# Mutating a minibinder against the whirlin PDZ domain

The target is a PDZ domain of mouse whirlin.

Target sequence: LVRVRKSAATLGIAIEGGANTRQPLPRIVTIQRGGSAHNCGQLKVGHVILEVNGQTLRGKEHKEAARIIAEAFKTKERDYIDFL

Starting binder sequence: SLLEEAERMVENFDELDPKDVFYALKRILKETAEAGDEEVGYYVLRSAFRLLNLVLEKAEEEESEDLKKIEERMYELIKEEAPKISSEYTFISQ

In silico complex, binder last:
């Protein structure tokens, strides 16, 4: 479990994968310098994301998984995102 | 092949000038997008991300402003070209 504070205006990751693909859970392929994920320091390229704020990504196709992550960052409900 | 060219740059990165890598990758990505083979494109993009991470690591190790600029250009290149090549990669920019 990694908690990423929203320390910058962007999350700053790119992901590959999702349900019905050759990578069934999203995997981080890059972390942008200066983004919240980079500032966190605990996320690494290659990490596979199982849950976002307790919500499983298993069974979520690529676009939906990406949307869930983007919304988790955009929401004002909390100033962090929990990744499992 | 385009994939073999990209993979060779990853393998030989330490011997290559990152500026040359950028321009070679630019050509490879544009030709990959034109070819339209999404399976090949998926693996070409994987190598592109590996090259990006290698340039980033070198820029940080050397504390080089020139390498940081090359990294930034390479990041934007990949962000622009990836949607044309494969639907299986998304940049979370928000």
């Amino acid at each position: 479990l990694v908690r990423v504070r929203k320390s910058a205006a962007t999350l700053g990751i790119a992901i590959e994968g999702g349900a019905n693909t050759r990578q069934p859970l999203p995997r981080i392929v890059t972390i942008q310098r200066g983004g919240s994920a980079h500032n966190c320091g605990q996320l690494k390229v290659g990490h596979v994301i199982l849950e976002v704020n307790g919500q499983t990504l298993r069974g979520k196709e690529h676009k939906e998984a990406a949307r869930i992550i983007a919304e988790a960052f955009k929401t004002k409900e909390r100033d962090y995102i929990d990744f499992l | 092949s385009l994939l073999e060219e990209a993979e060779r740059m990853v393998e030989n990165f330490d011997e290559l000038d990152p500026k040359d890598v950028f321009y070679a990758l630019k050509r490879i990505l544009k030709e990959t997008a034109e070819a339209g083979d999404e399976e090949v494109g998926y693996y070409v993009l994987r190598s592109a991300f590996r090259l990006l991470n290698l340039v980033l690591e070198k820029a940080e190790e050397e504390e080089s402003e020139d390498l940081k600029k090359i990294e930034e250009r390479m990041y934007e290149l990949i962000k622009e070209e990836a949607p044309k090549i494969s639907s299986e990669y998304t940049f979370i920019s928000q």

All structures and mutation effects here are computed predictions, not measurements.

## 1. Glu88Gly

After Glu88Gly, the binder is predicted to hold the target more tightly than the starting design does. The loop glutamate forms a salt bridge with target Arg22 and a backbone hydrogen bond with target Gly17, while glycine only grazes the surface. Elsewhere, binder Tyr43 gains a hydrogen bond to target Arg22, and binder Tyr75 loses one to target Gln32.

The contacts do not explain the gain, though the loop may settle more easily with a small, flexible residue. Gly88 is carried forward.

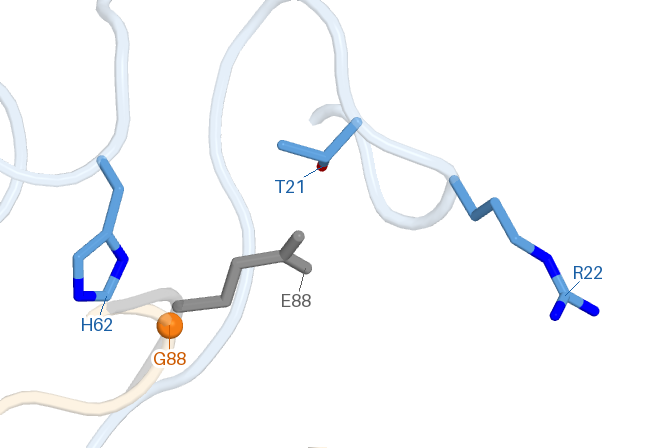
Glu88Gly, with the old side chain in gray, the new residue in orange, and target Thr21, Arg22 and His62 in blue. Throughout, dashed lines are the polar contacts of just the one model drawn; the description keeps to bonds found in a majority of the models.

## 2. Tyr42Met

Predicted affinity with Tyr42Met declines from that of the best design so far. Tyr42, in the binder's third helix, hydrogen bonds to target Glu16. Methionine has no hydroxyl to offer the carboxylate and finds no lasting contact, which probably accounts for the decline. Tyr42 stays.

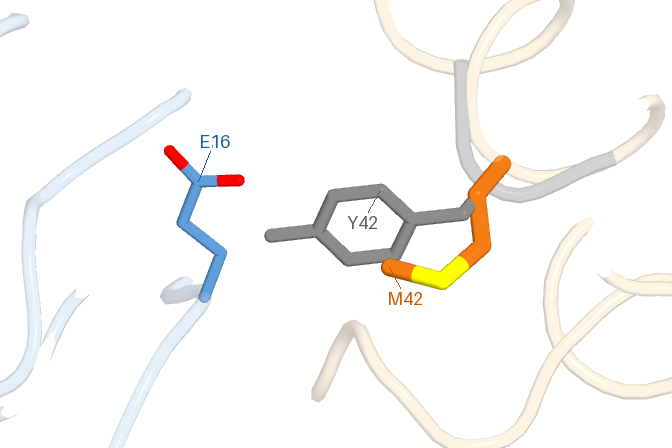
Tyr42Met with target Glu16.

## 3. Leu52Ile

Leu52Ile moves computed binding neither up nor down. Both isomers only brush target Thr30 from the third helix, so shifting the branch point seems to disturb little. Leu52 is retained.

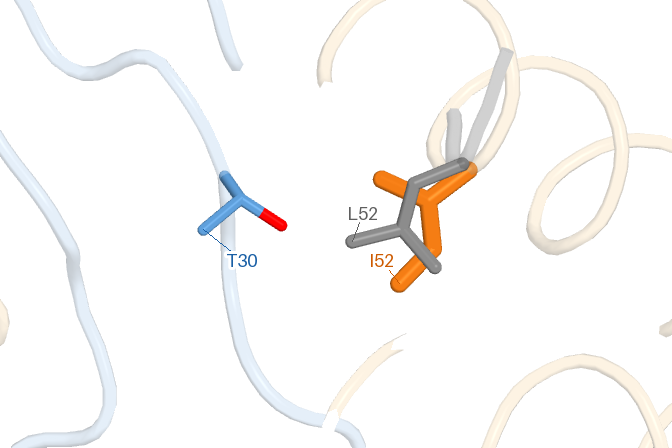
Leu52Ile with target Thr30.

## 4. Thr90Met

Swapping in Thr90Met is expected to leave a weaker binder. Thr90 lies in the binder strand that pairs with the backbone of target Ile15, and it hydrogen bonds to target His62. Methionine keeps the pairing and rests against target His62, Lys63 and Ala66, but gives up the bond to the histidine.

Farther along, binder Ile92 loses its packing with target Leu11 and its backbone bond to target Gly12, suggesting that the longer side chain unsettles the strand. Thr90 stays.

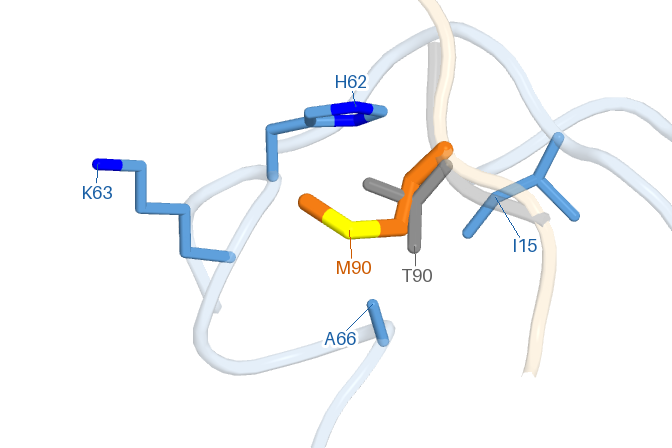
Thr90Met with target Ile15, His62, Lys63 and Ala66.

## 5. Glu76Lys

As a variant of the best design so far, Glu76Lys is modelled as an about equally effective binder. The glutamate, in the fourth helix, just reaches target Gln32, and lysine has no persistent partner. The position appears too peripheral for a charge reversal to matter, and the mutation is not kept.

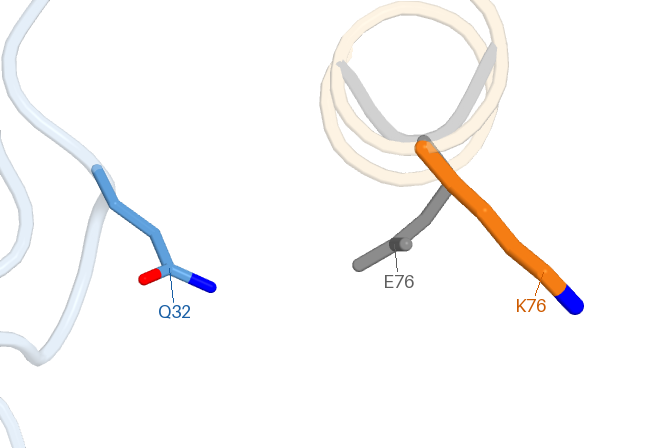
Glu76Lys with target Gln32.

## 6. Tyr43Asp

The Tyr43Asp mutant is predicted to perform on par with the best design so far. Tyr43, in the third helix, hydrogen bonds to target Arg22. Aspartate has a suitable charge for arginine but is much shorter and makes no stable contact. The hydrogen bond therefore looks dispensable, though Tyr43 remains in the design.

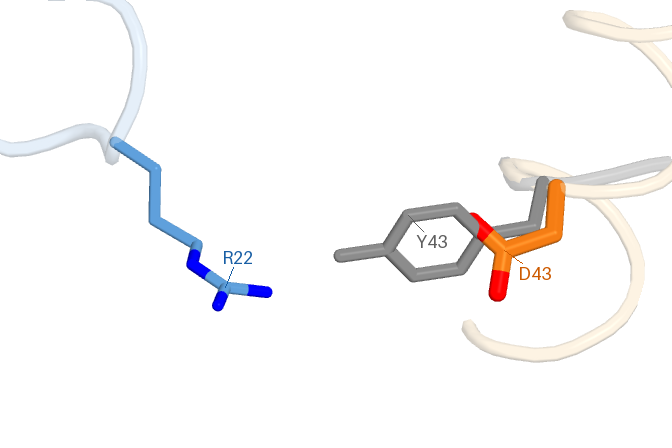
Tyr43Asp with target Arg22.

## 7. Leu56Ser

After Leu56Ser, the binder is predicted to grip the target more tightly than the best design so far does. Leucine, in the third helix, lies against target Arg33, whereas serine hydrogen bonds to it through both side chain and backbone. Along the same helix, binder Glu60 gains a salt bridge to that arginine. Target Thr30 also picks up packing from binder Leu52 and a hydrogen bond from binder Asn53.

A small polar residue plausibly suits the charged arginine better and lets the helix sit closer. Ser56 is carried forward alongside Gly88.

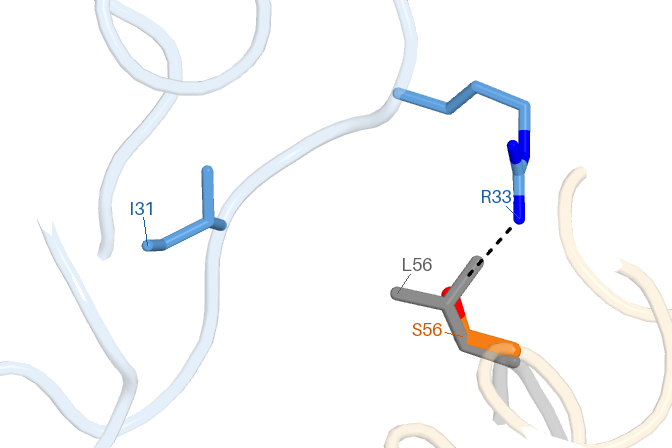
Leu56Ser with target Ile31 and Arg33.

## 8. Phe91Tyr

Computed affinity with Phe91Tyr falls below that of the best design so far. Either ring covers target Ala14 from the binder's strand, and the added hydroxyl gains no hydrogen bond to the target. Meanwhile, binder Phe49 loses its packing with target Ala14, and binder Leu52 and Asn53 lose their contacts with target Thr30. The hydroxyl may be nudging the third helix out of place. Phe91 stays.

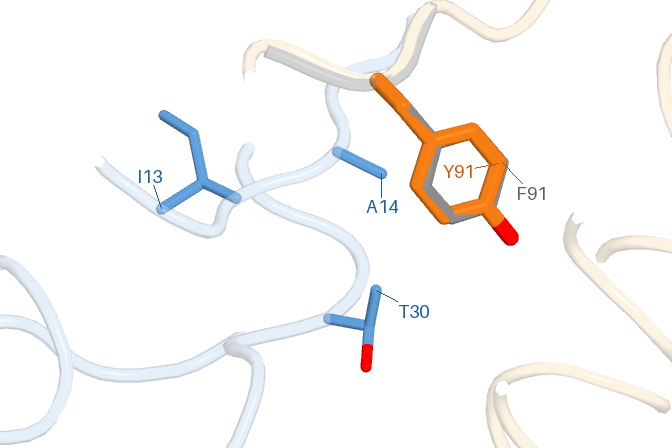
Phe91Tyr with target Ile13, Ala14 and Thr30.

## 9. Gly88Tyr

Gly88Tyr sends predicted binding sharply downward. Where glycine hardly meets the target, tyrosine restores the loop's backbone bond to target Gly17 and leans on target Thr21 and His62. Elsewhere, binder Tyr89 gains a hydrogen bond to target Glu16, and binder Lys68 stops packing against target Arg33.

These contacts do not explain so large a drop. Both glutamate and tyrosine make the backbone bond and both trail glycine, so fitting a large side chain here may strain the loop. Gly88 stays.

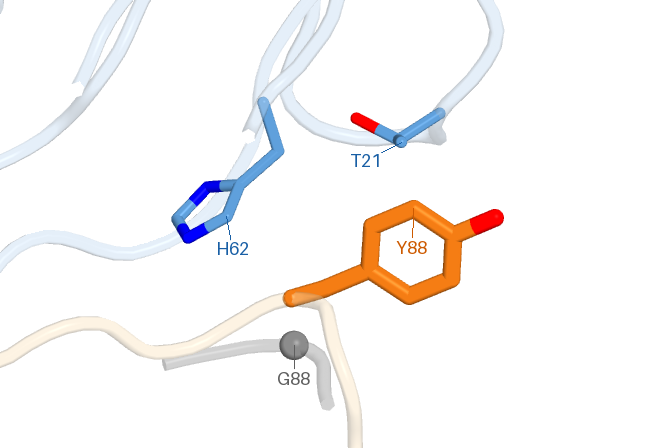
Gly88Tyr with target Thr21 and His62.

## 10. Ile78Leu

Swapping in Ile78Leu is expected to leave the binder about as good as before. Neither residue makes sustained contact with the target from this position in the fourth helix, and the two are alike in size and hydrophobicity. Ile78 is retained.

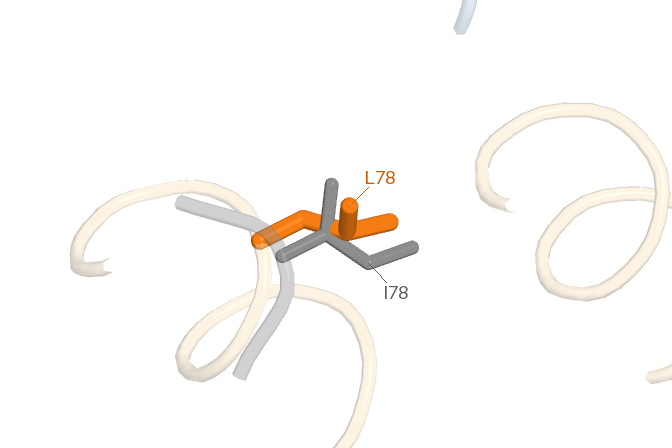
Ile78Leu, with no target residue near enough to draw.

## 11. Ser87Asp

The Ser87Asp mutant is modelled as binding about as effectively as the best design so far. Serine and aspartate both skim target His62 from the binder's loop, so the new charge seems to have little to act on. Binder Tyr43 regains its hydrogen bond to target Arg22 without evident benefit. Ser87 stays.

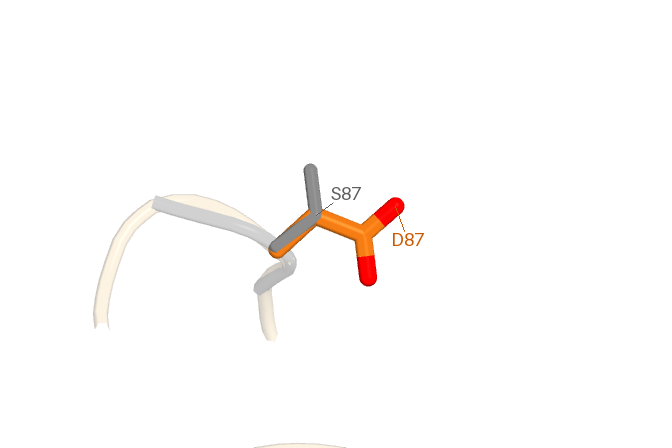
Ser87Asp, with no target residue near enough to draw.

## 12. Lys68Ala

Against the target, Lys68Ala is predicted to perform worse than the best design so far. Lys68, in the fourth helix, packs alongside target Arg33 despite their shared positive charge. Alanine removes the repulsion but also the packing, and binder Glu60 loses its salt bridge to the arginine. The long lysine side chain may help hold the arginine where its other partners can reach it. Lys68 stays.

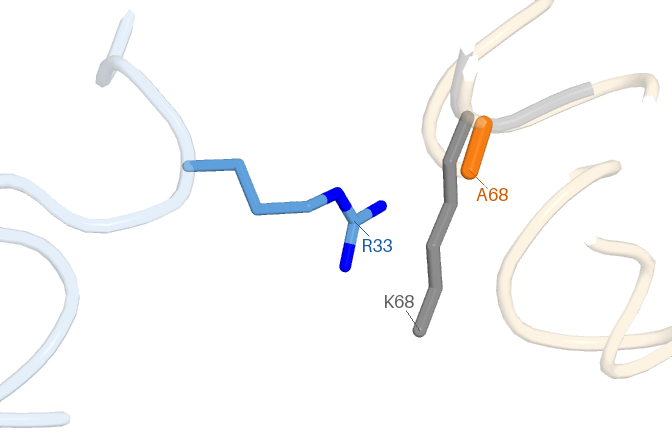
Lys68Ala with target Arg33.

## 13. Glu71Asp

After Glu71Asp, the binder's predicted hold is looser than that of the best design so far. Glu71, in the fourth helix, both lies against target Arg33 and forms a salt bridge with it. Aspartate, one methylene shorter, keeps only the salt bridge, and binder Ser56 loses its side-chain hydrogen bond to the same arginine. Reach appears to matter here as well as charge. Glu71 is retained.

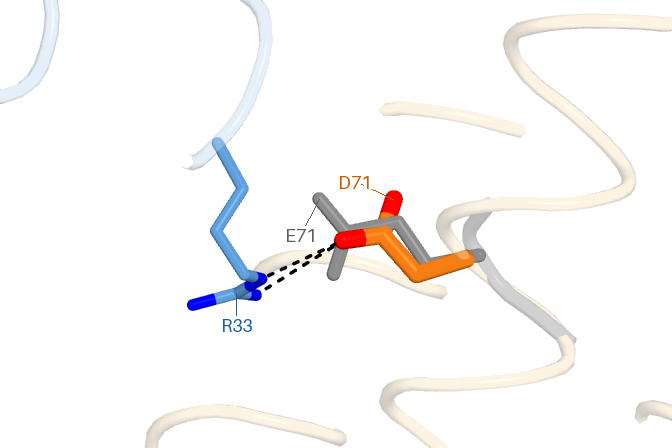
Glu71Asp with target Arg33.

## 14. Tyr89Phe

Predicted affinity with Tyr89Phe shows no real departure from the best design so far. Both rings sit against target Glu16 and Val29 from the loop just before the binder's strand, which suggests that the hydroxyl adds little. Binder Tyr43 gains a hydrogen bond to target Arg22, while binder Arg46 comes near the like-charged target Arg27. The mutation is not kept.

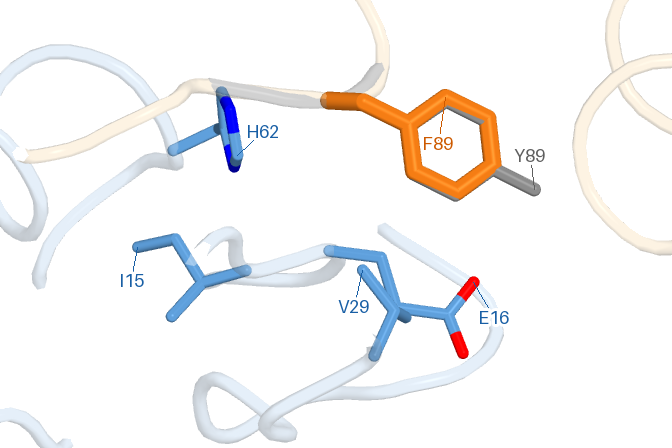
Tyr89Phe with target Ile15, Glu16, Val29 and His62.

## 15. Thr90Trp

Thr90Trp drives computed binding steeply down. Tryptophan preserves the strand's backbone bond to target Ile15 and its packing with target His62 and Ala66, but loses the hydrogen bond to the histidine. Methionine loses that bond too, supporting a role for the threonine hydroxyl. The larger penalty here may reflect the bulk of the rigid indole, although the contacts alone do not show this. Thr90 stays.

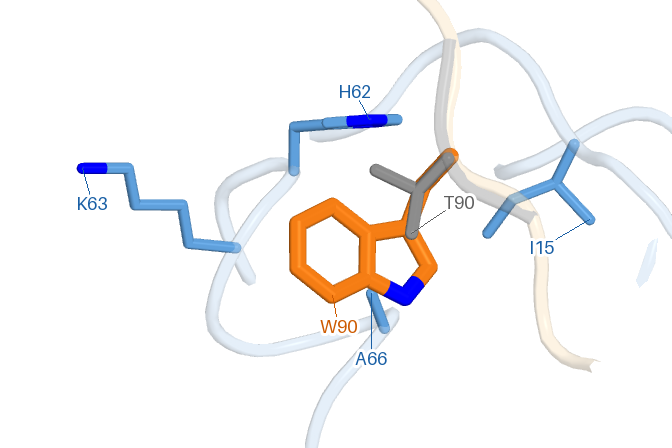
Thr90Trp with target Ile15, His62, Lys63 and Ala66.

## 16. Tyr42Ile

Swapping in Tyr42Ile is expected to weaken binding. Like methionine, isoleucine cannot hydrogen bond to target Glu16 and has no lasting target contact. Binder Phe49 also comes away from target Ala14. Binder Tyr89 picks up a hydrogen bond to the glutamate, but this apparently does not replace the one from the third helix. Tyr42 stays.

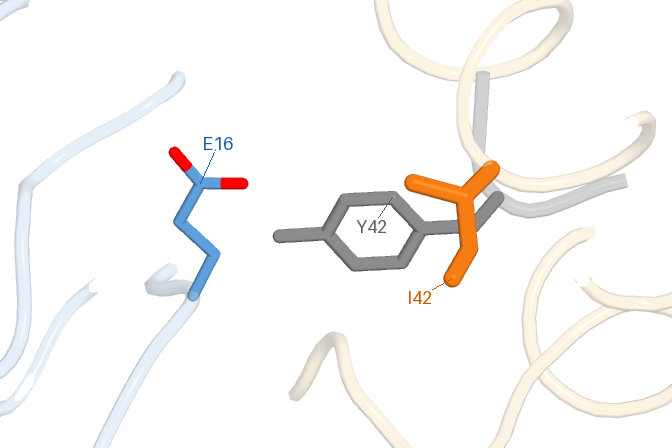
Tyr42Ile with target Glu16.

## 17. Ile92Ala

As a variant of the best design so far, Ile92Ala is predicted to be a far weaker binder. From the binder's strand, Ile92 fills a hydrophobic pocket lined by target Leu11, Ile13, Ala66, Ile69 and Ala70. Alanine reaches only target Ile13 and Ile69, and it keeps the backbone bond to target Ile13 but loses the one to target Gly12.

Binder Ser93 now touches target Leu11, but an underfilled pocket and a less secure strand probably outweigh that contact. Ile92 stays.

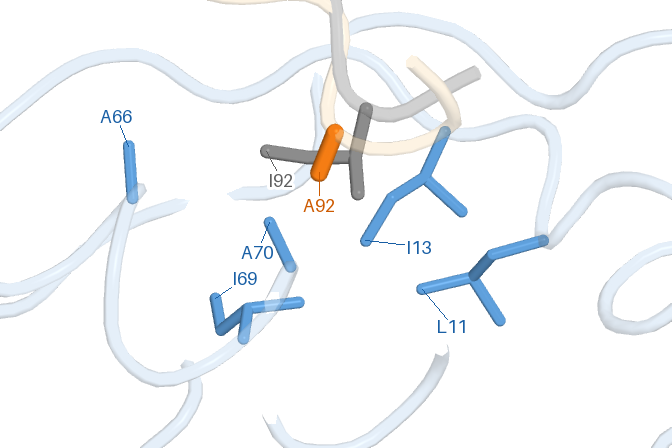
Ile92Ala with target Leu11, Ile13, Ala66, Ile69 and Ala70.

## The resulting design and what the target favors

The best design overall carries Glu88Gly and Leu56Ser. It is predicted to bind far better than the starting design, and its interface is modelled with confidence.

Final binder sequence: SLLEEAERMVENFDELDPKDVFYALKRILKETAEAGDEEVGYYVLRSAFRLLNLVSEKAEEEESEDLKKIEERMYELIKEEAPKISSGYTFISQ

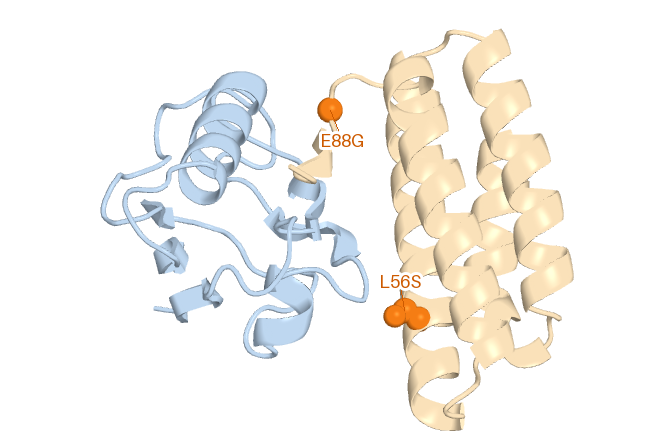
The final complex, with the target in pale blue, the binder in pale orange, and the Glu88Gly and Leu56Ser sites as orange spheres.

The predictions favor a binder strand that pairs with the backbone of target Gly12, Ile13 and Ile15. On it, position 92 needs a hydrophobic side chain large enough to fill the pocket, as isoleucine does. Position 90 does best with threonine, a small hydrogen-bonding partner for target His62, and position 91 prefers phenylalanine to tyrosine. In the preceding loop, glycine is the best residue tried at 88, while either phenylalanine or tyrosine serves at 89.

On the binder's helices, the predictions favor Tyr42 as a partner for target Glu16, and a polar cluster around target Arg33. That cluster has a small serine at 56, a long lysine at 68 and glutamates at 60 and 71. Binder Phe49 and Asn53 meet target Val29 and Thr30, and binder Tyr75 meets target Gln32, but these three and Glu60 are untested by mutation. The substitutions tried at binder positions 43, 52, 76, 78 and 87 make little difference.

The predictions argue most strongly against bulky aromatics at binder positions 88 and 90 and against shrinking Ile92. They also disfavor replacing Tyr42 with a nonpolar side chain, or shortening the binder's Lys68 or Glu71 beside target Arg33.